User: How can a small helical protein grip a site built largely from β-strands, where greasy side chains lie beside polar backbone groups and acidic residues? The target is an EutN/CcmL family microcompartment protein from Actinomycetes.

Target sequence: MRLGKVTGQVVSTAKDPSLAGLTLLVVEPLLPGDPNREPFVAADLVGAGRGEVVLCVMGSAAREAAATRGAVVDCAAVAIADSVIDAGDVVYSK

Starting minibinder: SMLRERLVARMNAVLHGDDYEKSFRELVDFLRENKSRLSESDWVNVVAGMINSGAPEEDYAEIMAIYDQ

This is the structural model for those sequences.
Amino acid sequence: MRLGKVTGQVVSTAKDPSLAGLTLLVVEPLLPGDPNREPFVAADLVGAGRGEVVLCVMGSAAREAAATRGAVVDCAAVAIADSVIDAGDVVYSK
Amino acid sequence: SMLRERLVARMNAVLHGDDYEKSFRELVDFLRENKSRLSESDWVNVVAGMINSGAPEEDYAEIMAIYDQ
Repeated sequence: MRLGKVTGQVVSTAKDPSLAGLTLLVVEPLLPGDPNREPFVAADLVGAGRGEVVLCVMGSAAREAAATRGAVVDCAAVAIADSVIDAGDVVYSK
Repeated sequence: SMLRERLVARMNAVLHGDDYEKSFRELVDFLRENKSRLSESDWVNVVAGMINSGAPEEDYAEIMAIYDQ
């Protein structure tokens, strides 16, 4: 499970037919404890826009939803965060 | 189910109760003890609920770490 900020979408049409009809987000890891610091791709199950913070599930959990079942995805955004810590870096509250 | 009802009760104590520290500690113990019996949606709802209520980062990060073990 990872927490990240949406910075964009995958621009090009997916080449894999199993990805047809999926929106793919570019997500930056938000938590300092995340071992991977690189941006990652997540299937959008929640309609997240740029600047929103999303909770993501990984691996087989990412393929449990009907929209991603059988797709070649290893990450899915499954909730939008309404608030994030007001610490002077990223301020996000509902 | 009785398990989900107990989870909801512990979540309500954390989100709305009078003693956050005690309730959070009891929730963590409950999650560790019952990890294999909780569904993916249960875990997502716990973590998202903590974040959306304004819980400290270290607290919902601890729950995420239990899920990932």

Reply: It has to cover nonpolar surface while giving any buried polar groups a partner. The starting design uses helices 3 and 4. Its Val44, Val47 and Ile51 rest on the target's Val78, Leu55 and Leu3, while its Met64 and Tyr67 meet the target's Met1. All structures and binding effects here are computed, and none is measured. Each mutation is in the binder, and each design is compared with the baseline, the best one so far.

User: What happens with E40D in helix 3 and D68A in helix 4?

Reply: The pair comes out far behind in the prediction. In the baseline, Glu40 lies against the target's Ala61 and Glu64, and Asp68 hydrogen-bonds to the backbone of its Met1. Aspartate keeps the negative charge, and alanine's side chain cannot make that bond. No reliable placement emerges, so the two effects cannot be separated.

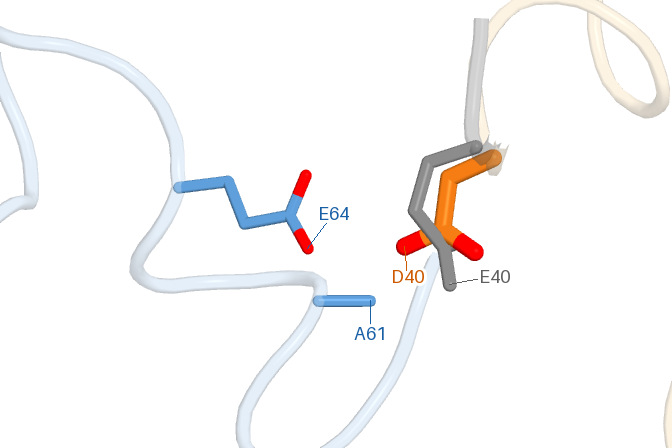
E40D laid onto the earlier pose near Ala61 and Glu64, with the old side chain gray, the new one orange and target residues blue. These views use one predicted model apiece and draw its polar contacts as dashes; the text goes by what most predictions agree on, which may be fewer bonds.

User: How about E40R, V47A, A48M and P56V together?

Reply: Predicted affinity is lower. Arginine could in principle pair with the target's Glu64, but alanine at 47 removes much of the side chain that covers its Met1 and Leu55. The binding geometry is uncertain, and no single mutation can be blamed.

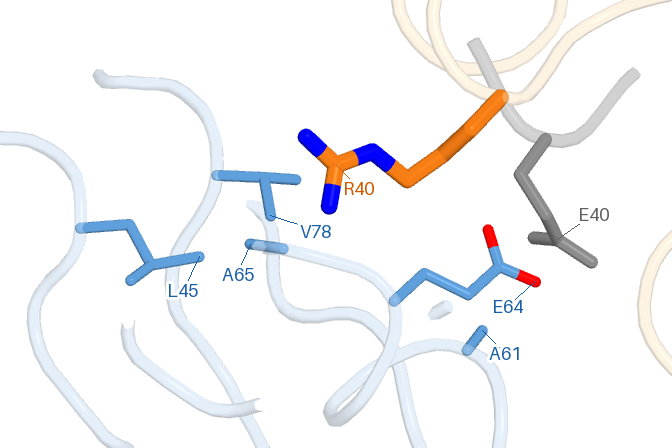
E40R with the target's Ala61, Glu64 and Val78.

User: And A48M alone, in helix 3?

Reply: It is predicted to boost binding greatly. Ala48 only grazes the target's Leu55 and Ala79, whereas methionine settles against both and reaches Ala81. A long, flexible, nonpolar side chain probably fills space that alanine leaves empty. Although the binder's Glu40 loses contact with the target's Ala61, this becomes the baseline.

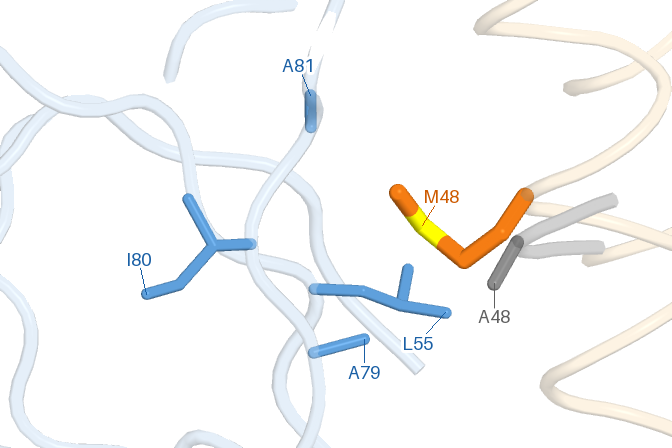
A48M with the target's Leu55, Ala79 and Ala81.

User: What about E40L, M48F, P56V and M64L?

Reply: This design falls far behind in the prediction. It replaces both the methionine on the target's Leu55 patch and the one on its Met1, Arg2 and Leu31. A rigid ring or branched chain may fit less readily, but with four mutations and no dependable model of the complex, that is a guess.

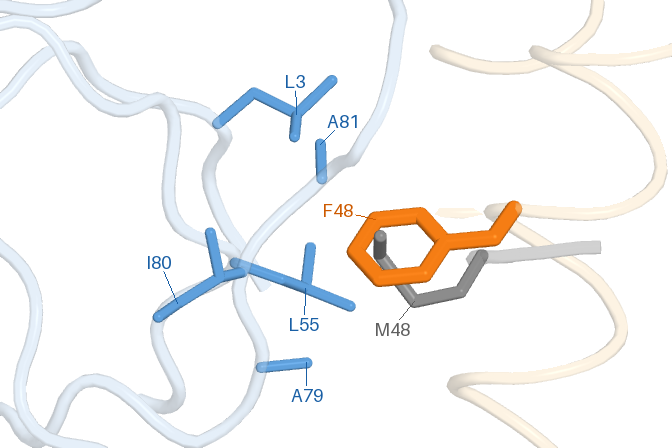
M48F with the target's Leu55, Ala79 and Ala81.

User: What does E57A do in helix 4?

Reply: Predicted affinity is higher. Glu57 lies on the target's Leu31 and Pro32, while alanine just brushes Leu31, Ile85 and Asp86. Removing a carboxylate from beside nonpolar residues and an aspartate may be worth more than the lost packing. The binder's Glu40 also regains the target's Ala61, and E57A joins the baseline.

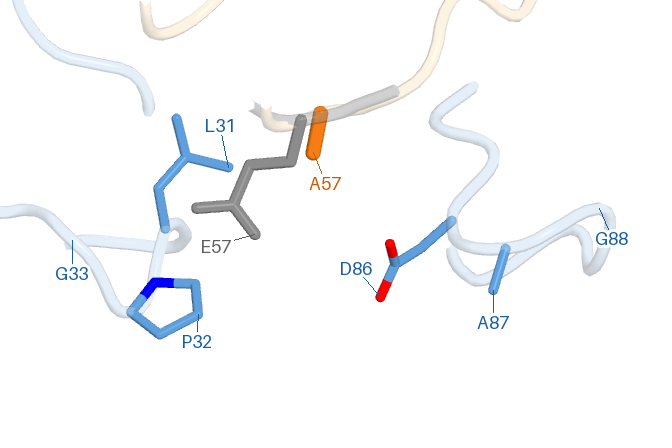
E57A with the target's Leu31, Pro32 and Asp86.

User: And N52K, in helix 3?

Reply: It is predicted to diminish binding sharply. Asn52 sits against the target's Asp82 and hydrogen-bonds to its backbone, but lysine finds no lasting partner, despite its opposite charge. The binder's Tyr60 and Met64 also leave the target's Leu31, suggesting that the asparagine helps anchor this particular pose.

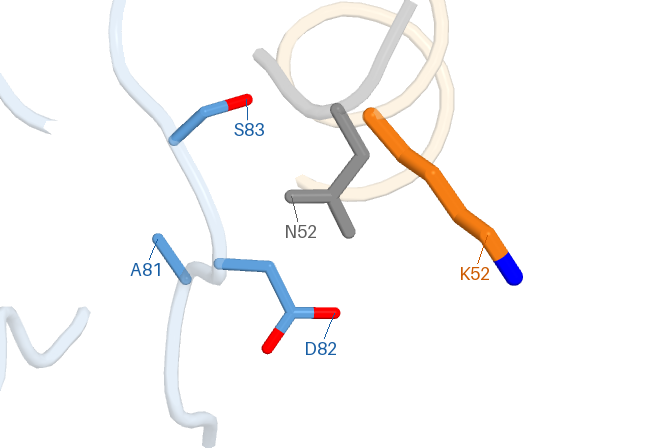
N52K with the target's Ala81, Asp82 and Ser83.

User: Suppose N52K comes with I51V, A55H and Y67F?

Reply: The combination comes out ahead in the prediction and becomes the baseline. Ile51 rests on the target's Leu3, but Val51 moves to its Val84 and forms a backbone-to-backbone hydrogen bond with its Ile85. In the binder's loop, Gly54 and His55 bond in the same way to the target's Ala87. Phe67, lacking tyrosine's hydroxyl, keeps the target's Met1 and adds its Val57 and Ala61. Lys52 makes little contact. The new backbone pairing may make the asparagine anchor dispensable, though no one mutation can take the credit.

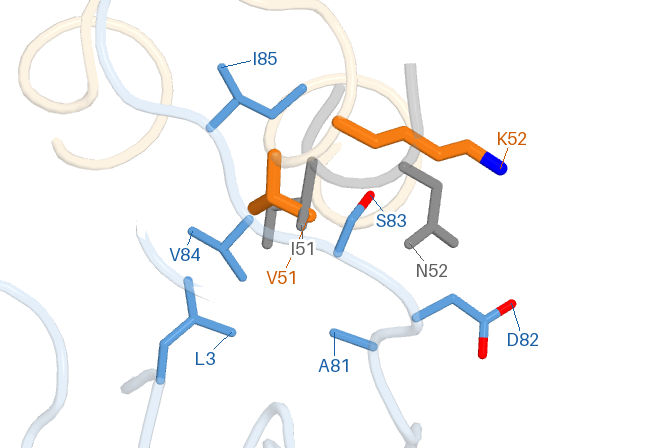
I51V and N52K with the target's Leu3, Asp82, Val84 and Ile85.

User: What if both acids become amides, with E40Q and D68Q?

Reply: Predicted affinity is essentially unchanged, so the baseline stays. Gln40 removes the like charge near the target's Glu64 and bonds to the backbone of its Ala61. Gln68 keeps the bond to the target's Met1 and adds one to the backbone of its Met58. The binder's Gly54, however, loses its bond to Ala87, which may offset these gains.

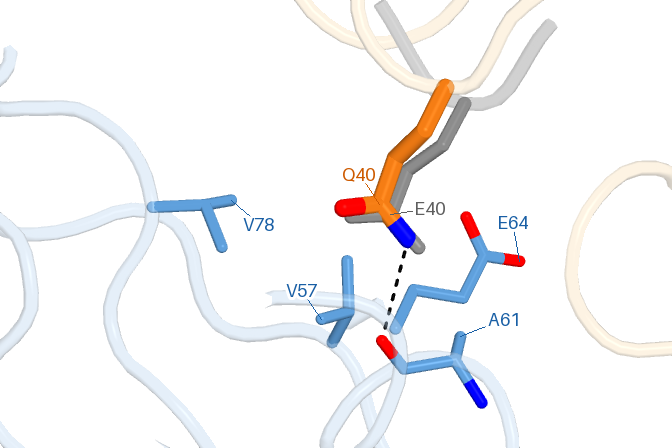
E40Q with the target's Val57, Ala61 and Glu64.

User: How does G54D fare in the loop?

Reply: Much lower affinity is predicted. Gly54 pairs its backbone with the target's Ala87 and Gly88, and with aspartate no convincing pose is found. Glycine permits close approach and backbone angles that other residues resist, so a charged side chain here may disrupt the pairing.

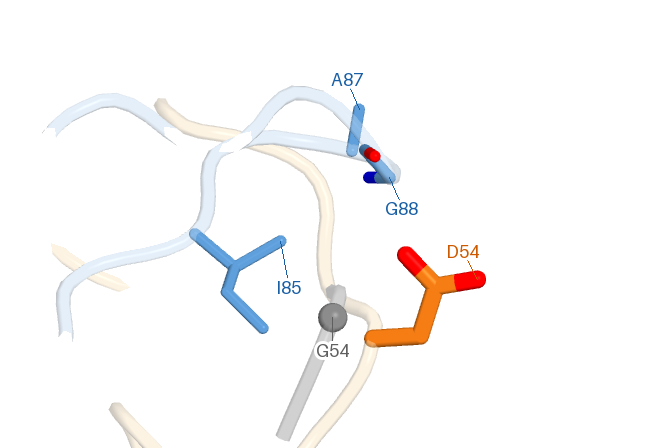
G54D laid onto the earlier pose, with the target's Ile85, Ala87 and Gly88.

User: What about S23A, in helix 2?

Reply: It lands far behind in the prediction. Neither serine nor alanine makes sustained contact with the target. The binder's Pro56 slips off the target's Ala87, but the contacts do not explain so large an effect.

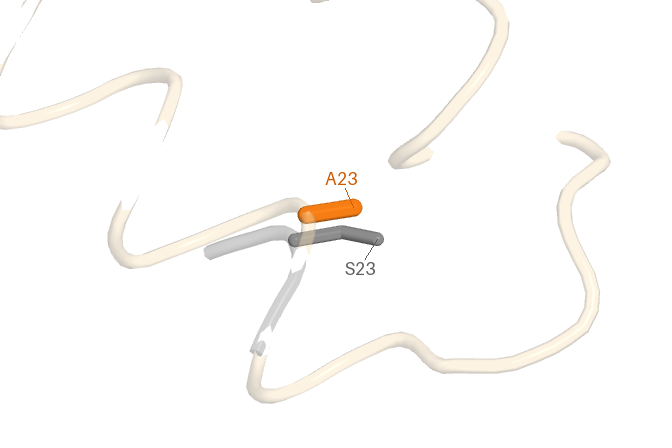
S23A, with no target residue close enough to be drawn.

User: And restoring two starting residues, with M48A and V51I?

Reply: That is predicted to diminish binding substantially. Ala48 gives up methionine's packing on the target's Leu55, Ala79 and Ala81. Ile51 shifts from the target's Val84 to its Ala81, and binder positions 51 and 54 lose their backbone bonds to Ile85 and Ala87. The emptied patch is a likely cause, given the earlier result for A48M alone.

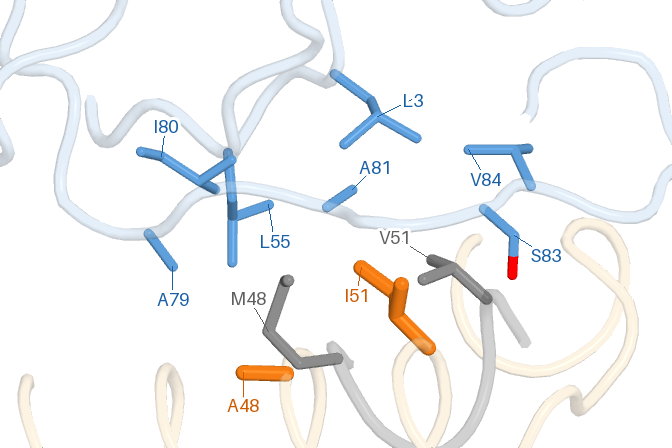
M48A and V51I with the target's Leu55, Ala79, Ala81 and Val84.

User: What does A57L do?

Reply: Predicted affinity is far lower. In this baseline, Ala57 nestles against the target's Asp86 and makes a backbone hydrogen bond to it. Leucine keeps both and reaches the target's Leu31, yet the binder's Pro56 loses Ala87. Since alanine also outperforms glutamate in the prediction, a small residue may let the neighboring loop sit properly.

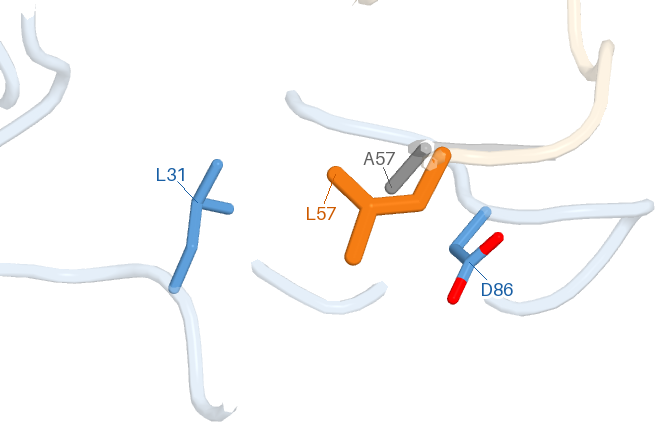
A57L with the target's Leu31 and Asp86.

User: And P56Y, next door?

Reply: The prediction puts it far behind. Pro56 leans on the target's Ala87, while the tyrosine design has no well-defined binding mode. Proline restricts the backbone and may hold the loop in shape, which a bulky aromatic residue would not do.

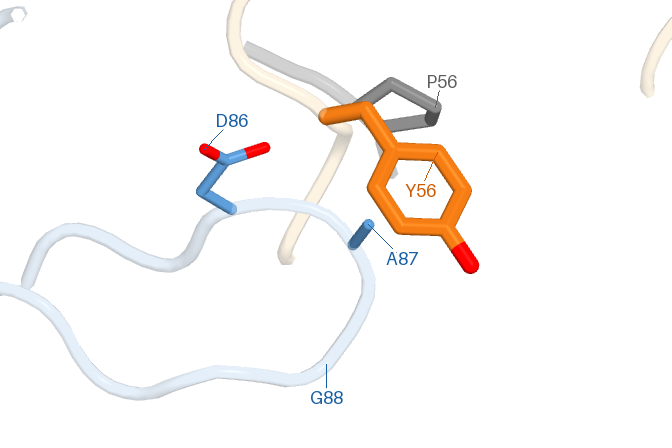
P56Y laid onto the earlier pose, with the target's Asp86, Ala87 and Gly88.

User: How do E40H and K52R do together?

Reply: They are predicted to diminish binding greatly. His40 trades contact with the target's Val57 for its Ala61 and Glu64, and hydrogen-bonds to the latter. Arg52 skims the target's Ile80, where lysine skims Ser83 and Ile85. These contacts leave the drop unexplained, but a bond to Glu64 evidently guarantees nothing.

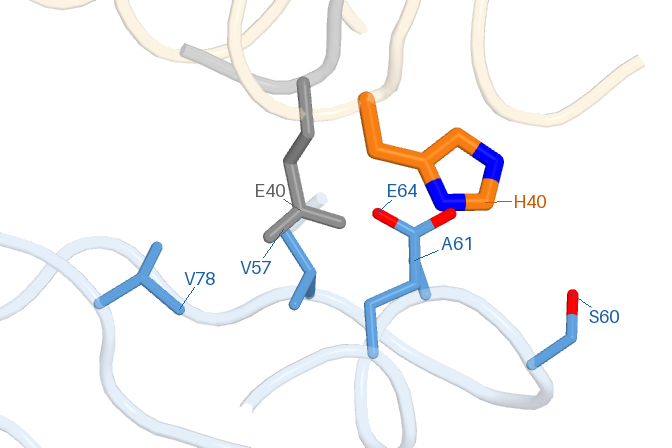
E40H with the target's Val57, Ala61 and Glu64.

User: What about E40T with D68E?

Reply: This pair is predicted to boost binding and is carried into the baseline. Thr40 gives up contact with the target's Val57 but replaces a like charge beside its Glu64 with a hydrogen bond. Glu68, one carbon longer than aspartate, keeps the bond to the target's Met1 backbone and also rests on its Met58. Either mutation, or both, could account for the gain.

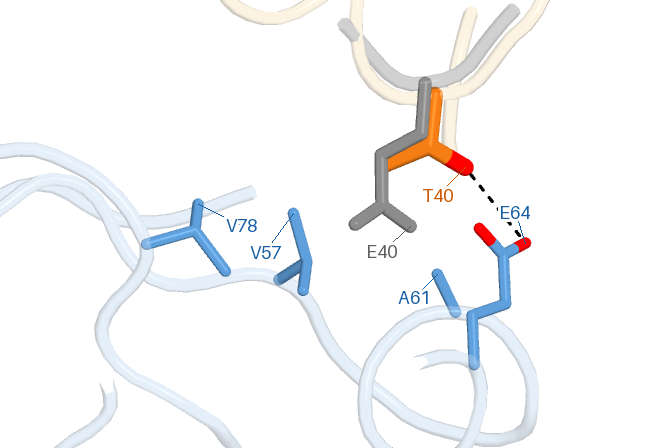
E40T with the target's Val57, Ala61 and Glu64.

User: And V51I by itself?

Reply: It comes out about level in the prediction, and valine stays. Isoleucine contacts the target's Leu3 instead of Val84 while preserving the backbone bond to Ile85, and the binder's Met64 picks up the target's Arg2. Either branched side chain seems to fit, which further implicates M48A in the earlier double reversion.

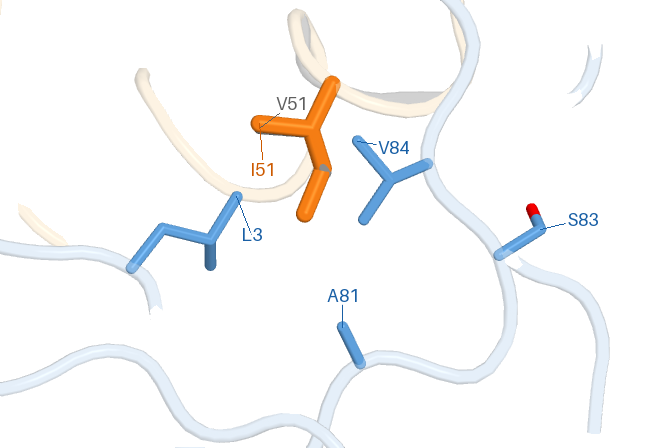
V51I with the target's Leu3, Ala81, Ser83 and Val84.

User: Which design is best overall, and what does this target want?

Reply: The best carries E40T, A48M, I51V, N52K, A55H, E57A, Y67F and D68E. Its interface is modelled with confidence, and its predicted affinity is far higher than the starting design's.

Final sequence: SMLRERLVARMNAVLHGDDYEKSFRELVDFLRENKSRLSTSDWVNVVMGMVKSGHPAEDYAEIMAIFEQ

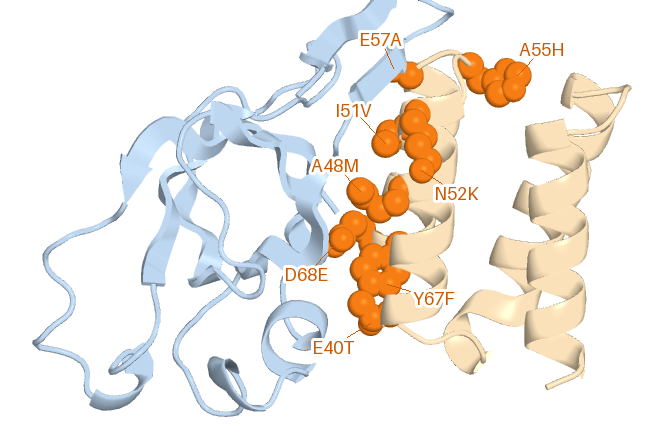
The whole final complex, with the target pale blue, the binder pale orange and side chains that differ from the start as orange spheres.

The predictions favor a nonpolar face on helix 3. The binder's Val44 and Val47 cover the target's Val78, Leu55 and Met1, and a flexible methionine at 48 spans Leu55, Ala79 and Ala81. Position 51 accepts valine or isoleucine.

They also favor backbone pairing, from the binder's Val51, Gly54 and His55 to the target's Ile85, Gly88 and Ala87, with glycine at 54, proline at 56 and a small alanine at 57. On helix 4, Tyr60 covers the target's Leu31 and bonds to the Ile85 backbone, while Met64 and Phe67 enclose its Met1. At the edge, Thr40 and Glu68 are favored as a pair, bonding to the target's Glu64 and Met1 backbone.

The predictions argue against shrinking residue 48, placing aspartate at 54, tyrosine at 56 or a larger residue at 57, and replacing Asn52 with lysine on its own. They also favor keeping Ser23, for reasons the interface does not reveal.